Reading a minibinder interface on ribosome-binding factor A

A leucine on a strand of ribosome-binding factor A from Flavobacteriales sits where a strand and a helix of this 67-residue minibinder meet the target. Every structure and binding outcome here is a computational prediction, and none comes from an assay.

Target sequence: MDSQRQKKVSTLIKKDIGVIIDSFLRNRVFKGVLVSVTKVKTTSDLSQSKVFLSVFPSGKTTELLSFLVKNKFEIKRKFISLVRGQLRVMPEINFLIDDSLDYIEKIENVIKNGGENPIKK

Starting binder: SAAEAIKKIGRVIIYFDRENGMVIVRIEDEDGNVEDWRFPLDKDDPESKRQVREFIRAVMEAIEAQQ

Predicted starting complex, target first:
């Protein structure tokens, strides 16, 4: 079970990273694609946060992931500017693909697992 | 449905606002127009899950039709 600090970091990243990813993907590079941030897991030492993504159609996954990795520095800088003052230490952001389930099932699991965030501060 | 009103989908991102209990589907069309569709994140409400599932399915179908 994640500590309160891990949960806080993951929640902030999950909330804001989607908006930032959207800004990088806006109509210049990718068309006809659906992207979801399905979960964020932060290490216990708060040094890394894994941002899991689901992509549809699945054939665009590798290209999209490569684009995000290529722009990781800029994405992190924009995220820091949005959350400045809310985090004392900024974790390294790593993008991973969530490919374990069908896309609709992934969304349903996020909705179903809303109870995994039992504490709202 | 709202997905049927979407012209040519350029990009869709789904993210979750657990602080406010929402799933947010942000849709940008090919002309750069952006709309946010917000759905309650209530695991105990079957209608909440159904609404999100049906909307996402309609978006996926619209994307496939553009291919």

That leucine is the target's Leu34. The binder's first strand pairs with the backbone around it and continues past a charged target helix, while the binder's helix lies against the target's Phe56, Tyr103, Ile104 and Ile111. Each design is compared with the parent sequence, the best so far, and all substitutions are in the binder.

What does R18Q/K43R/V52A do? The binder's loop residues Arg18 and Lys43 touch the target's Asn117 and Lys112, and its helical Val52 meets Ile111. Computed binding goes down, with no reliable pose. Alanine may cover Ile111 less well, though any of the three could be responsible.

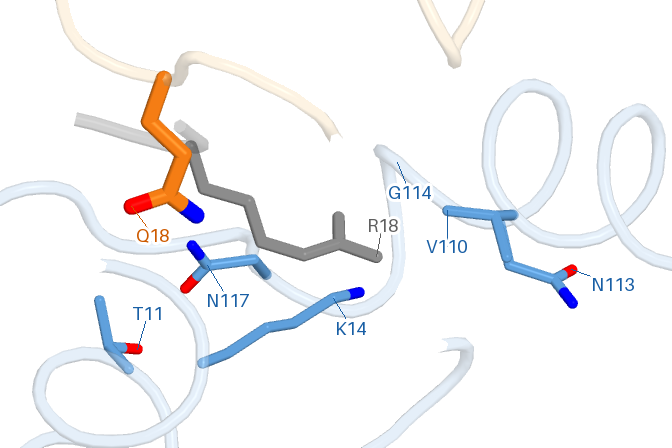
R18Q overlaid on the parent's pose near target Lys14 and Asn117, with the old side chain gray, the new one orange and target residues blue. Only one of the repeated predictions is pictured each time, with dashes for its possible hydrogen bonds; the description keeps to bonds found in a majority of the models.

How does V34P/K43L fare? The binder's Val34, in its third strand, grazes the target's Arg26, and Lys43 rests on Lys112. The pair is expected to hurt, and the binder's placement becomes uncertain. Proline lacks a backbone NH and may disturb the sheet.

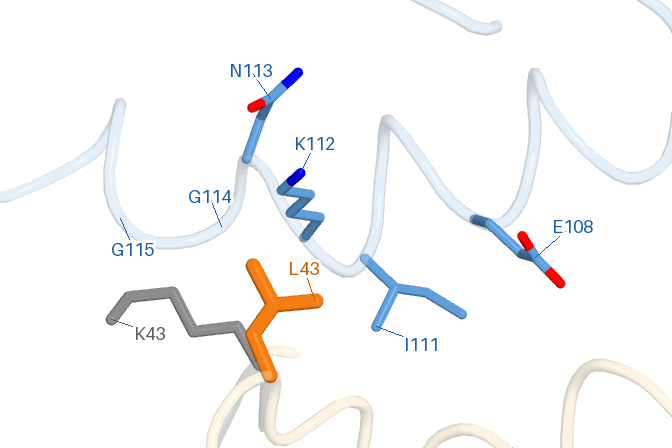
K43L overlaid on the parent's pose near target Ile111 and Lys112.

What about D17A/E28T, which removes two acids? The binder's Asp17 brushes the target's Lys15, while Glu28, in the second strand, pairs with the target's Arg26 but lies near the like-charged Asp22. The change is computed to be unfavorable. No dependable pose emerges, but losing acids beside basic residues is a plausible cost.

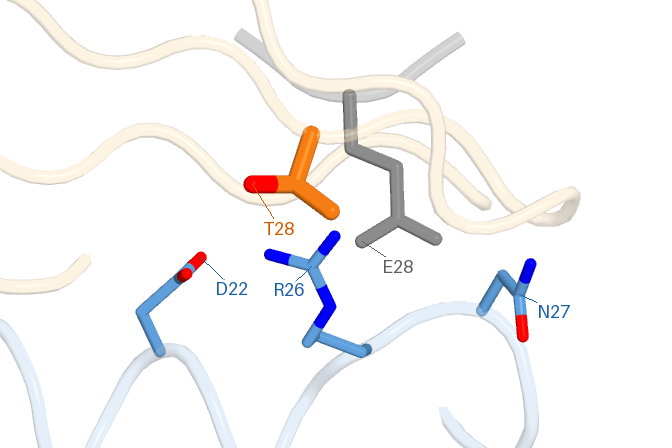
E28T overlaid on the parent's pose near target Asp22 and Arg26.

What follows from V12P/K43P? The binder's Val12 forms backbone hydrogen bonds with the target's Val33 and Val35 and lies against Leu34, and Lys43 touches Lys112. This is predicted to destabilize the complex, leaving the pose unresolved. Proline at 12 cannot donate a hydrogen bond, which probably interrupts strand pairing.

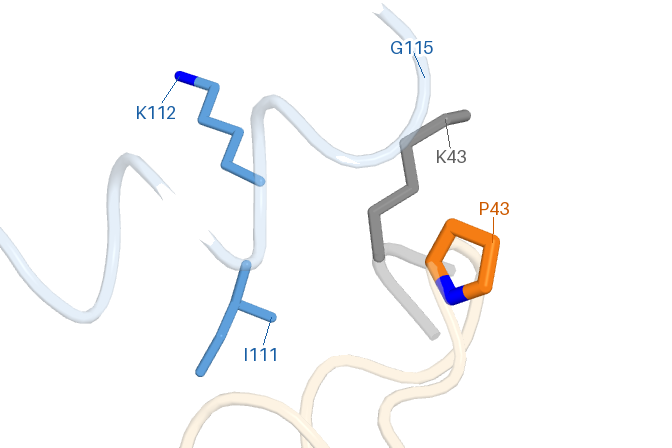
K43P overlaid on the parent's pose near target Ile111 and Lys112.

How does G10Q/R26N/V34Q compare? The binder's Gly10 bonds to the backbone of the target's Gly32, its Arg26 forms a salt bridge with Asp22, and its Val34 grazes the target's Arg26. Computed binding goes down. Without a trustworthy pose, crowding at position 10 and the missing charge pair are only candidate causes.

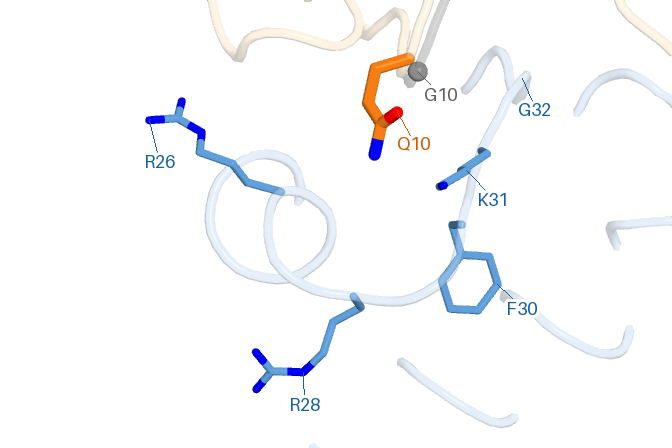
G10Q near target Phe30, Lys31 and Gly32.

What happens with R11S/E28Q? The binder's Arg11 bonds to the backbone of the target's Leu25 and lies along Leu25 and Arg26, while Glu28 sits between the target's Asp22 and Arg26. Computed binding is about unchanged, and the parent sequence stays. The pose is uncertain, so contacts cannot explain the result.

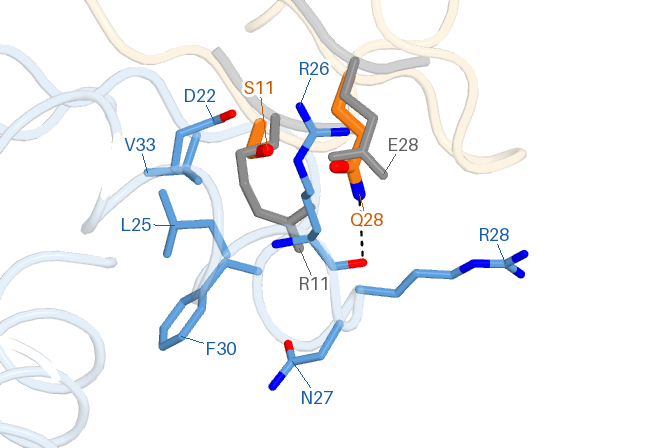
R11S/E28Q near target Asp22, Leu25 and Arg26.

What does Y15R/R18E/E61R bring? The binder's Tyr15, in the first strand, covers the target's Gly18 and Val19, Arg18 touches Asn117, and helical Glu61 has no lasting contact. Computed binding goes up sharply, and this becomes the parent sequence. Arg15 keeps the tyrosine's packing, bonds to the backbone of the target's Lys15 and forms a salt bridge with Asp16. Glu18 pairs with the target's Lys14, while Arg61 still makes no steady contact. Matching charges along this helix probably outweighs the loss of the binder's Arg26 bridge to Asp22, although no substitution is tested alone.

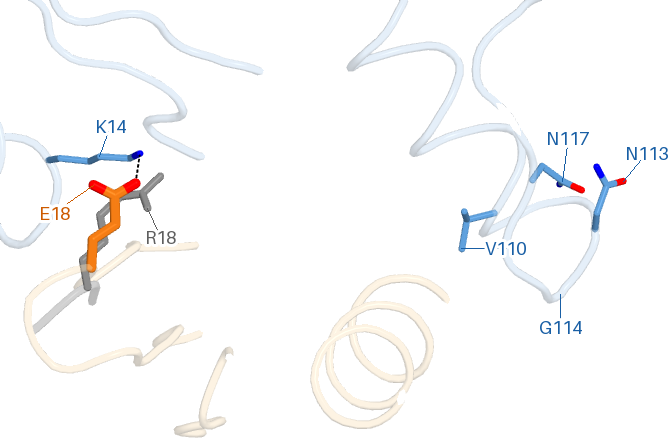
R18E near target Lys14 and Asn117.

How is I9P/I13L received? The binder's loop residue Ile9 skims the target's Gly32, and Ile13 fits against Gly18, Asp22 and Val35. The pair is expected to hurt. Pro9 still skims Gly32, but Leu13 retains only Gly18, suggesting that isoleucine's shape fills this space better.

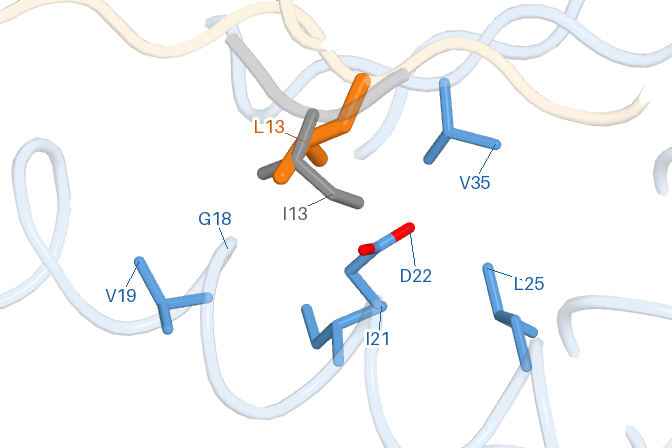
I13L near target Gly18, Asp22 and Val35.

What comes of E28P/R53Q? The binder's Glu28 pairs with the target's Arg26, and helical Arg53 has no steady partner in this parent. The design is predicted to destabilize the complex greatly, with no credible pose. Proline removes the salt bridge and may distort the second strand.

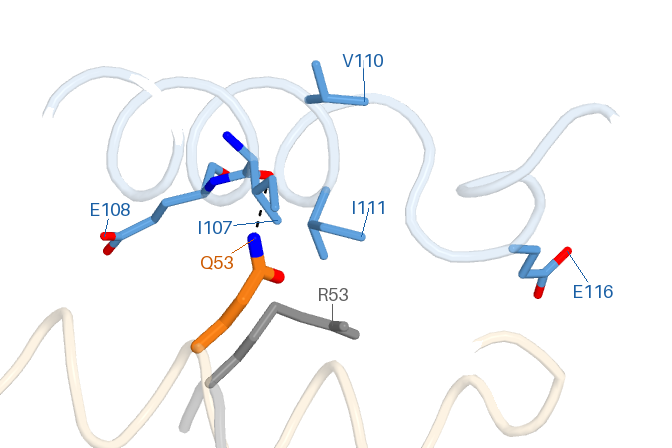
R53Q near target Ile107, Glu108 and Ile111.

Where does R11A/E18L/I63F lead? The binder's Arg11 now pairs with the target's Asp22 and touches Leu25 and Arg26, Glu18 pairs with Lys14, and helical Ile63 nestles against Gly32, Val33, Leu34 and Phe56. Computed binding goes down steeply, and no pose is secure. Lost charge pairs and a ring crowding the Ile63 site could both contribute.

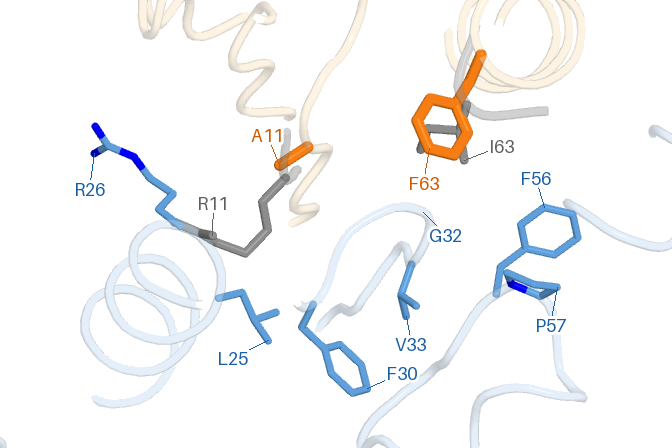
R11A/I63F near target Leu25, Arg26, Val33 and Phe56.

What is the effect of R15A/F16Y? The binder's Arg15 engages the target's Lys15, Asp16, Gly18 and Val19, and Phe16 lies against Lys14 and Val37. The change is computed to be highly unfavorable, with an uncertain pose. Alanine cannot reproduce arginine's reach or charge, and tyrosine's hydroxyl may add a penalty.

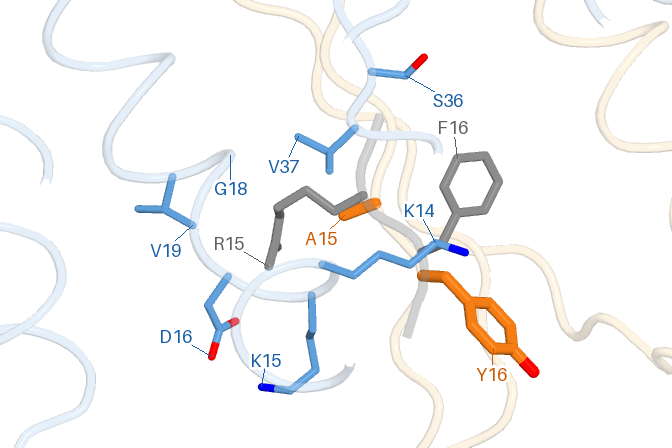
R15A/F16Y overlaid on the parent's pose near target Lys14, Asp16 and Val37.

How do the aromatics of V12F/D17W fare? The binder's Val12 lies on the target's Leu34 within the paired strands, and Asp17 rests against Lys15. They are expected to hurt badly, and the model finds no convincing placement. Either ring may be too bulky, and an acid beside lysine is lost.

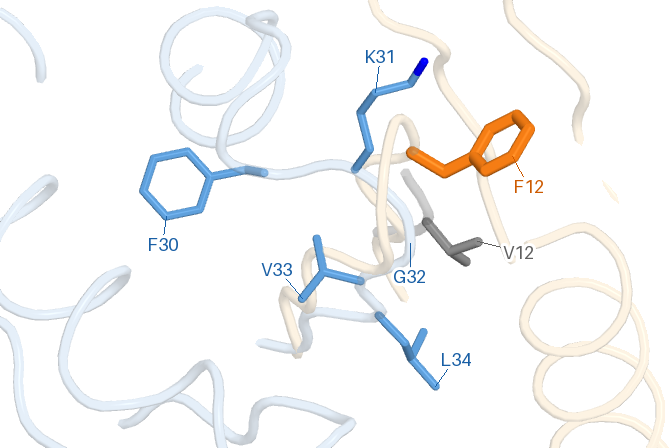
V12F overlaid on the parent's pose near target Val33 and Leu34.

And V12M/R57Q? The binder's Val12 again starts on the target's Leu34, while helical Arg57 lacks a steady contact. Computed binding goes down a long way. Met12 keeps the backbone bonds and packing, and Gln57 reaches the target's Ile104, so local contacts do not explain the drop. Further along, the binder's Arg15 loses its bridge to Asp16, which may matter.

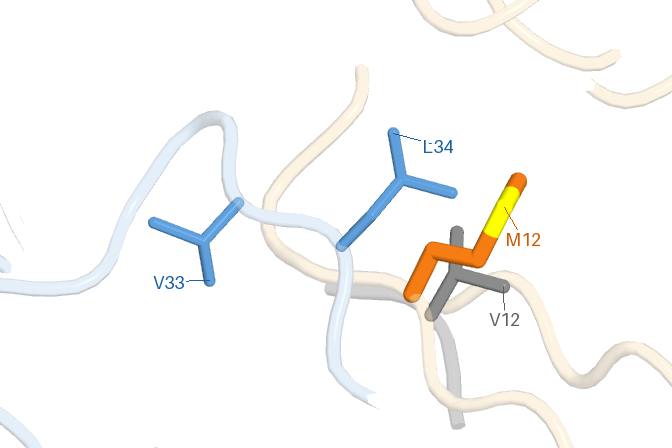
V12M near target Val33 and Leu34.

What does R11T/E28N change? The binder's Arg11 bonds to the target's Asp22 and Leu25 but lies near the positive Arg26, while Glu28 pairs with that arginine but lies near the negative Asp22. The pair is predicted to stabilize the complex and becomes the parent sequence. Thr11 tucks against the target's Leu25, Phe30 and Val33, and Asn28 hydrogen-bonds to Asp22 while touching Arg26. New backbone bonds join the binder's Ile9 and Gly10 to Gly32 and Val33. Less repulsion and longer strand pairing are likely reasons. Since R11S/E28Q also removes these charges without a predicted gain, side-chain shape probably counts too.

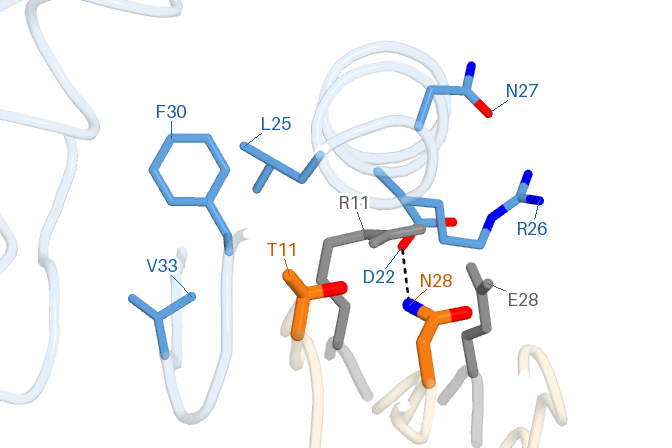
R11T/E28N near target Asp22, Leu25, Phe30 and Val33.

How does R15Y/N28M/L41V compare? The binder's Arg15 pairs with the target's Asp16, Asn28 bonds to Asp22, and the loop residue Leu41 touches Ile111 and Gly114. The design is computed to be very unfavorable. The pose shifts, Tyr15 only brushes the target, Met28 packs without the hydrogen bond, and Val41 keeps just Ile111. Losing the polar anchors probably contributes.

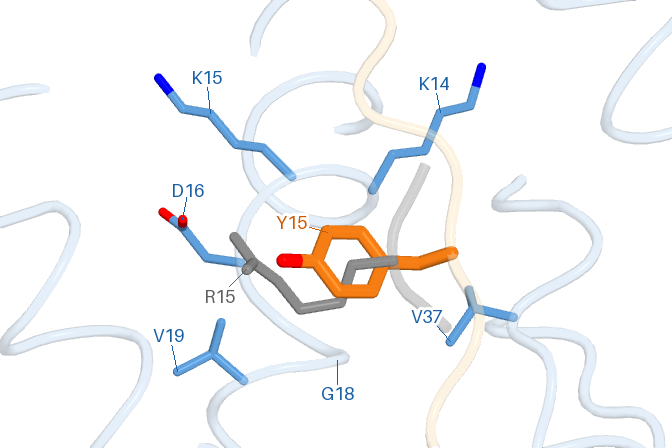
R15Y near target Lys15, Asp16 and Val19.

What happens with I9A/E19T? The binder's Ile9 bonds through its backbone to the target's Gly32, and the loop residue Glu19 touches the target's Thr11. Computed binding goes down markedly. Ala9 keeps its bond, Thr19 makes only glancing contact, and the binder's Ile13 leaves Gly18. These small changes do not explain so large a fall.

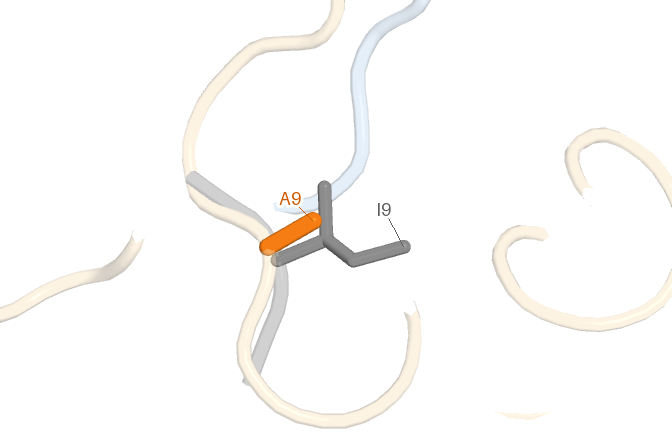
I9A, with no target residue close enough to be drawn.

What does I9T/V12T/E18D do? The binder's Ile9 and Val12 pair with the target's backbone, Val12 also covers Leu34, and Glu18 bridges to Lys14. The combination is expected to hurt. Thr12 and Asp18 preserve those contacts, but Thr9 loses its bond to Gly32. A frayed strand end, or a hydroxyl against Leu34, may be the cost.

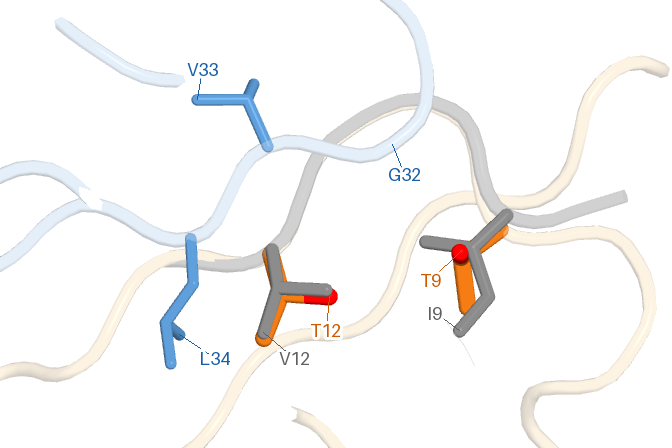
I9T/V12T near target Gly32, Val33 and Leu34.

What results from R15T/D17V/M60H? The binder's Arg15 pairs with the target's Asp16, Asp17 touches Lys15, and helical Met60 sits among Phe56, Tyr103 and Ile104. The design is predicted to destabilize the complex severely. Thr15 reaches only Lys15, while Val17 and His60 keep their neighbors. The lost salt bridge is a likely cause, and polar histidine may suit that hydrophobic patch poorly.

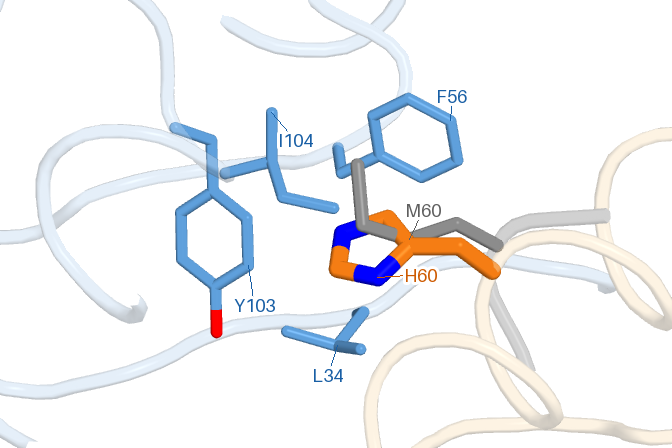
M60H near target Phe56, Tyr103 and Ile104.

The best design overall carries R11T/Y15R/R18E/E28N/E61R. Its computed binding is far above that of the starting binder, and its interface is predicted with confidence.

Final binder: SAAEAIKKIGTVIIRFDEENGMVIVRINDEDGNVEDWRFPLDKDDPESKRQVREFIRAVMRAIEAQQ

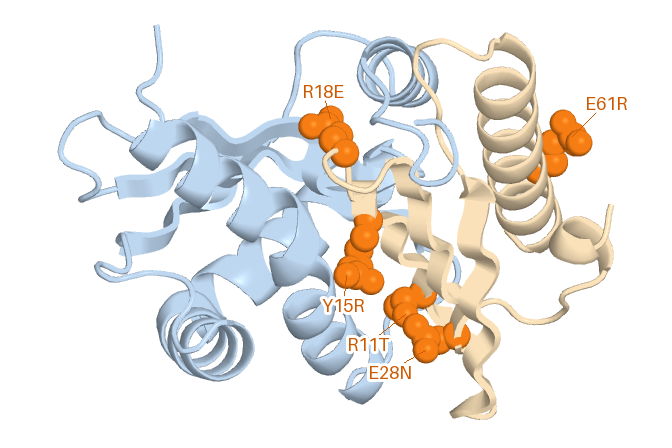
The final complex, with the target pale blue, the binder pale orange and side chains that differ from the start as orange spheres.

The predictions favor a binder whose strand, from positions 9 to 14, pairs with the target from Gly32 to Val35, with valine at 12 over Leu34 and isoleucine at 13. They favor arginine at 15 for the target's Asp16 and an acid at 18 for Lys14. Near the target's adjacent Asp22 and Arg26, compact, neutral threonine at 11 and asparagine at 28 do best together. The binder's Leu41, Val52, Ile56, Met60 and Ile63 supply hydrophobic cover from the target's Ile111 across to Phe56 and Leu34.

Because substitutions come in groups, individual preferences remain inferences. The predictions argue against prolines in the strands, larger or polar residues at 12, trimming Ile9, and giving up Arg15, whose salt bridge is absent from several of the designs with the largest computed losses.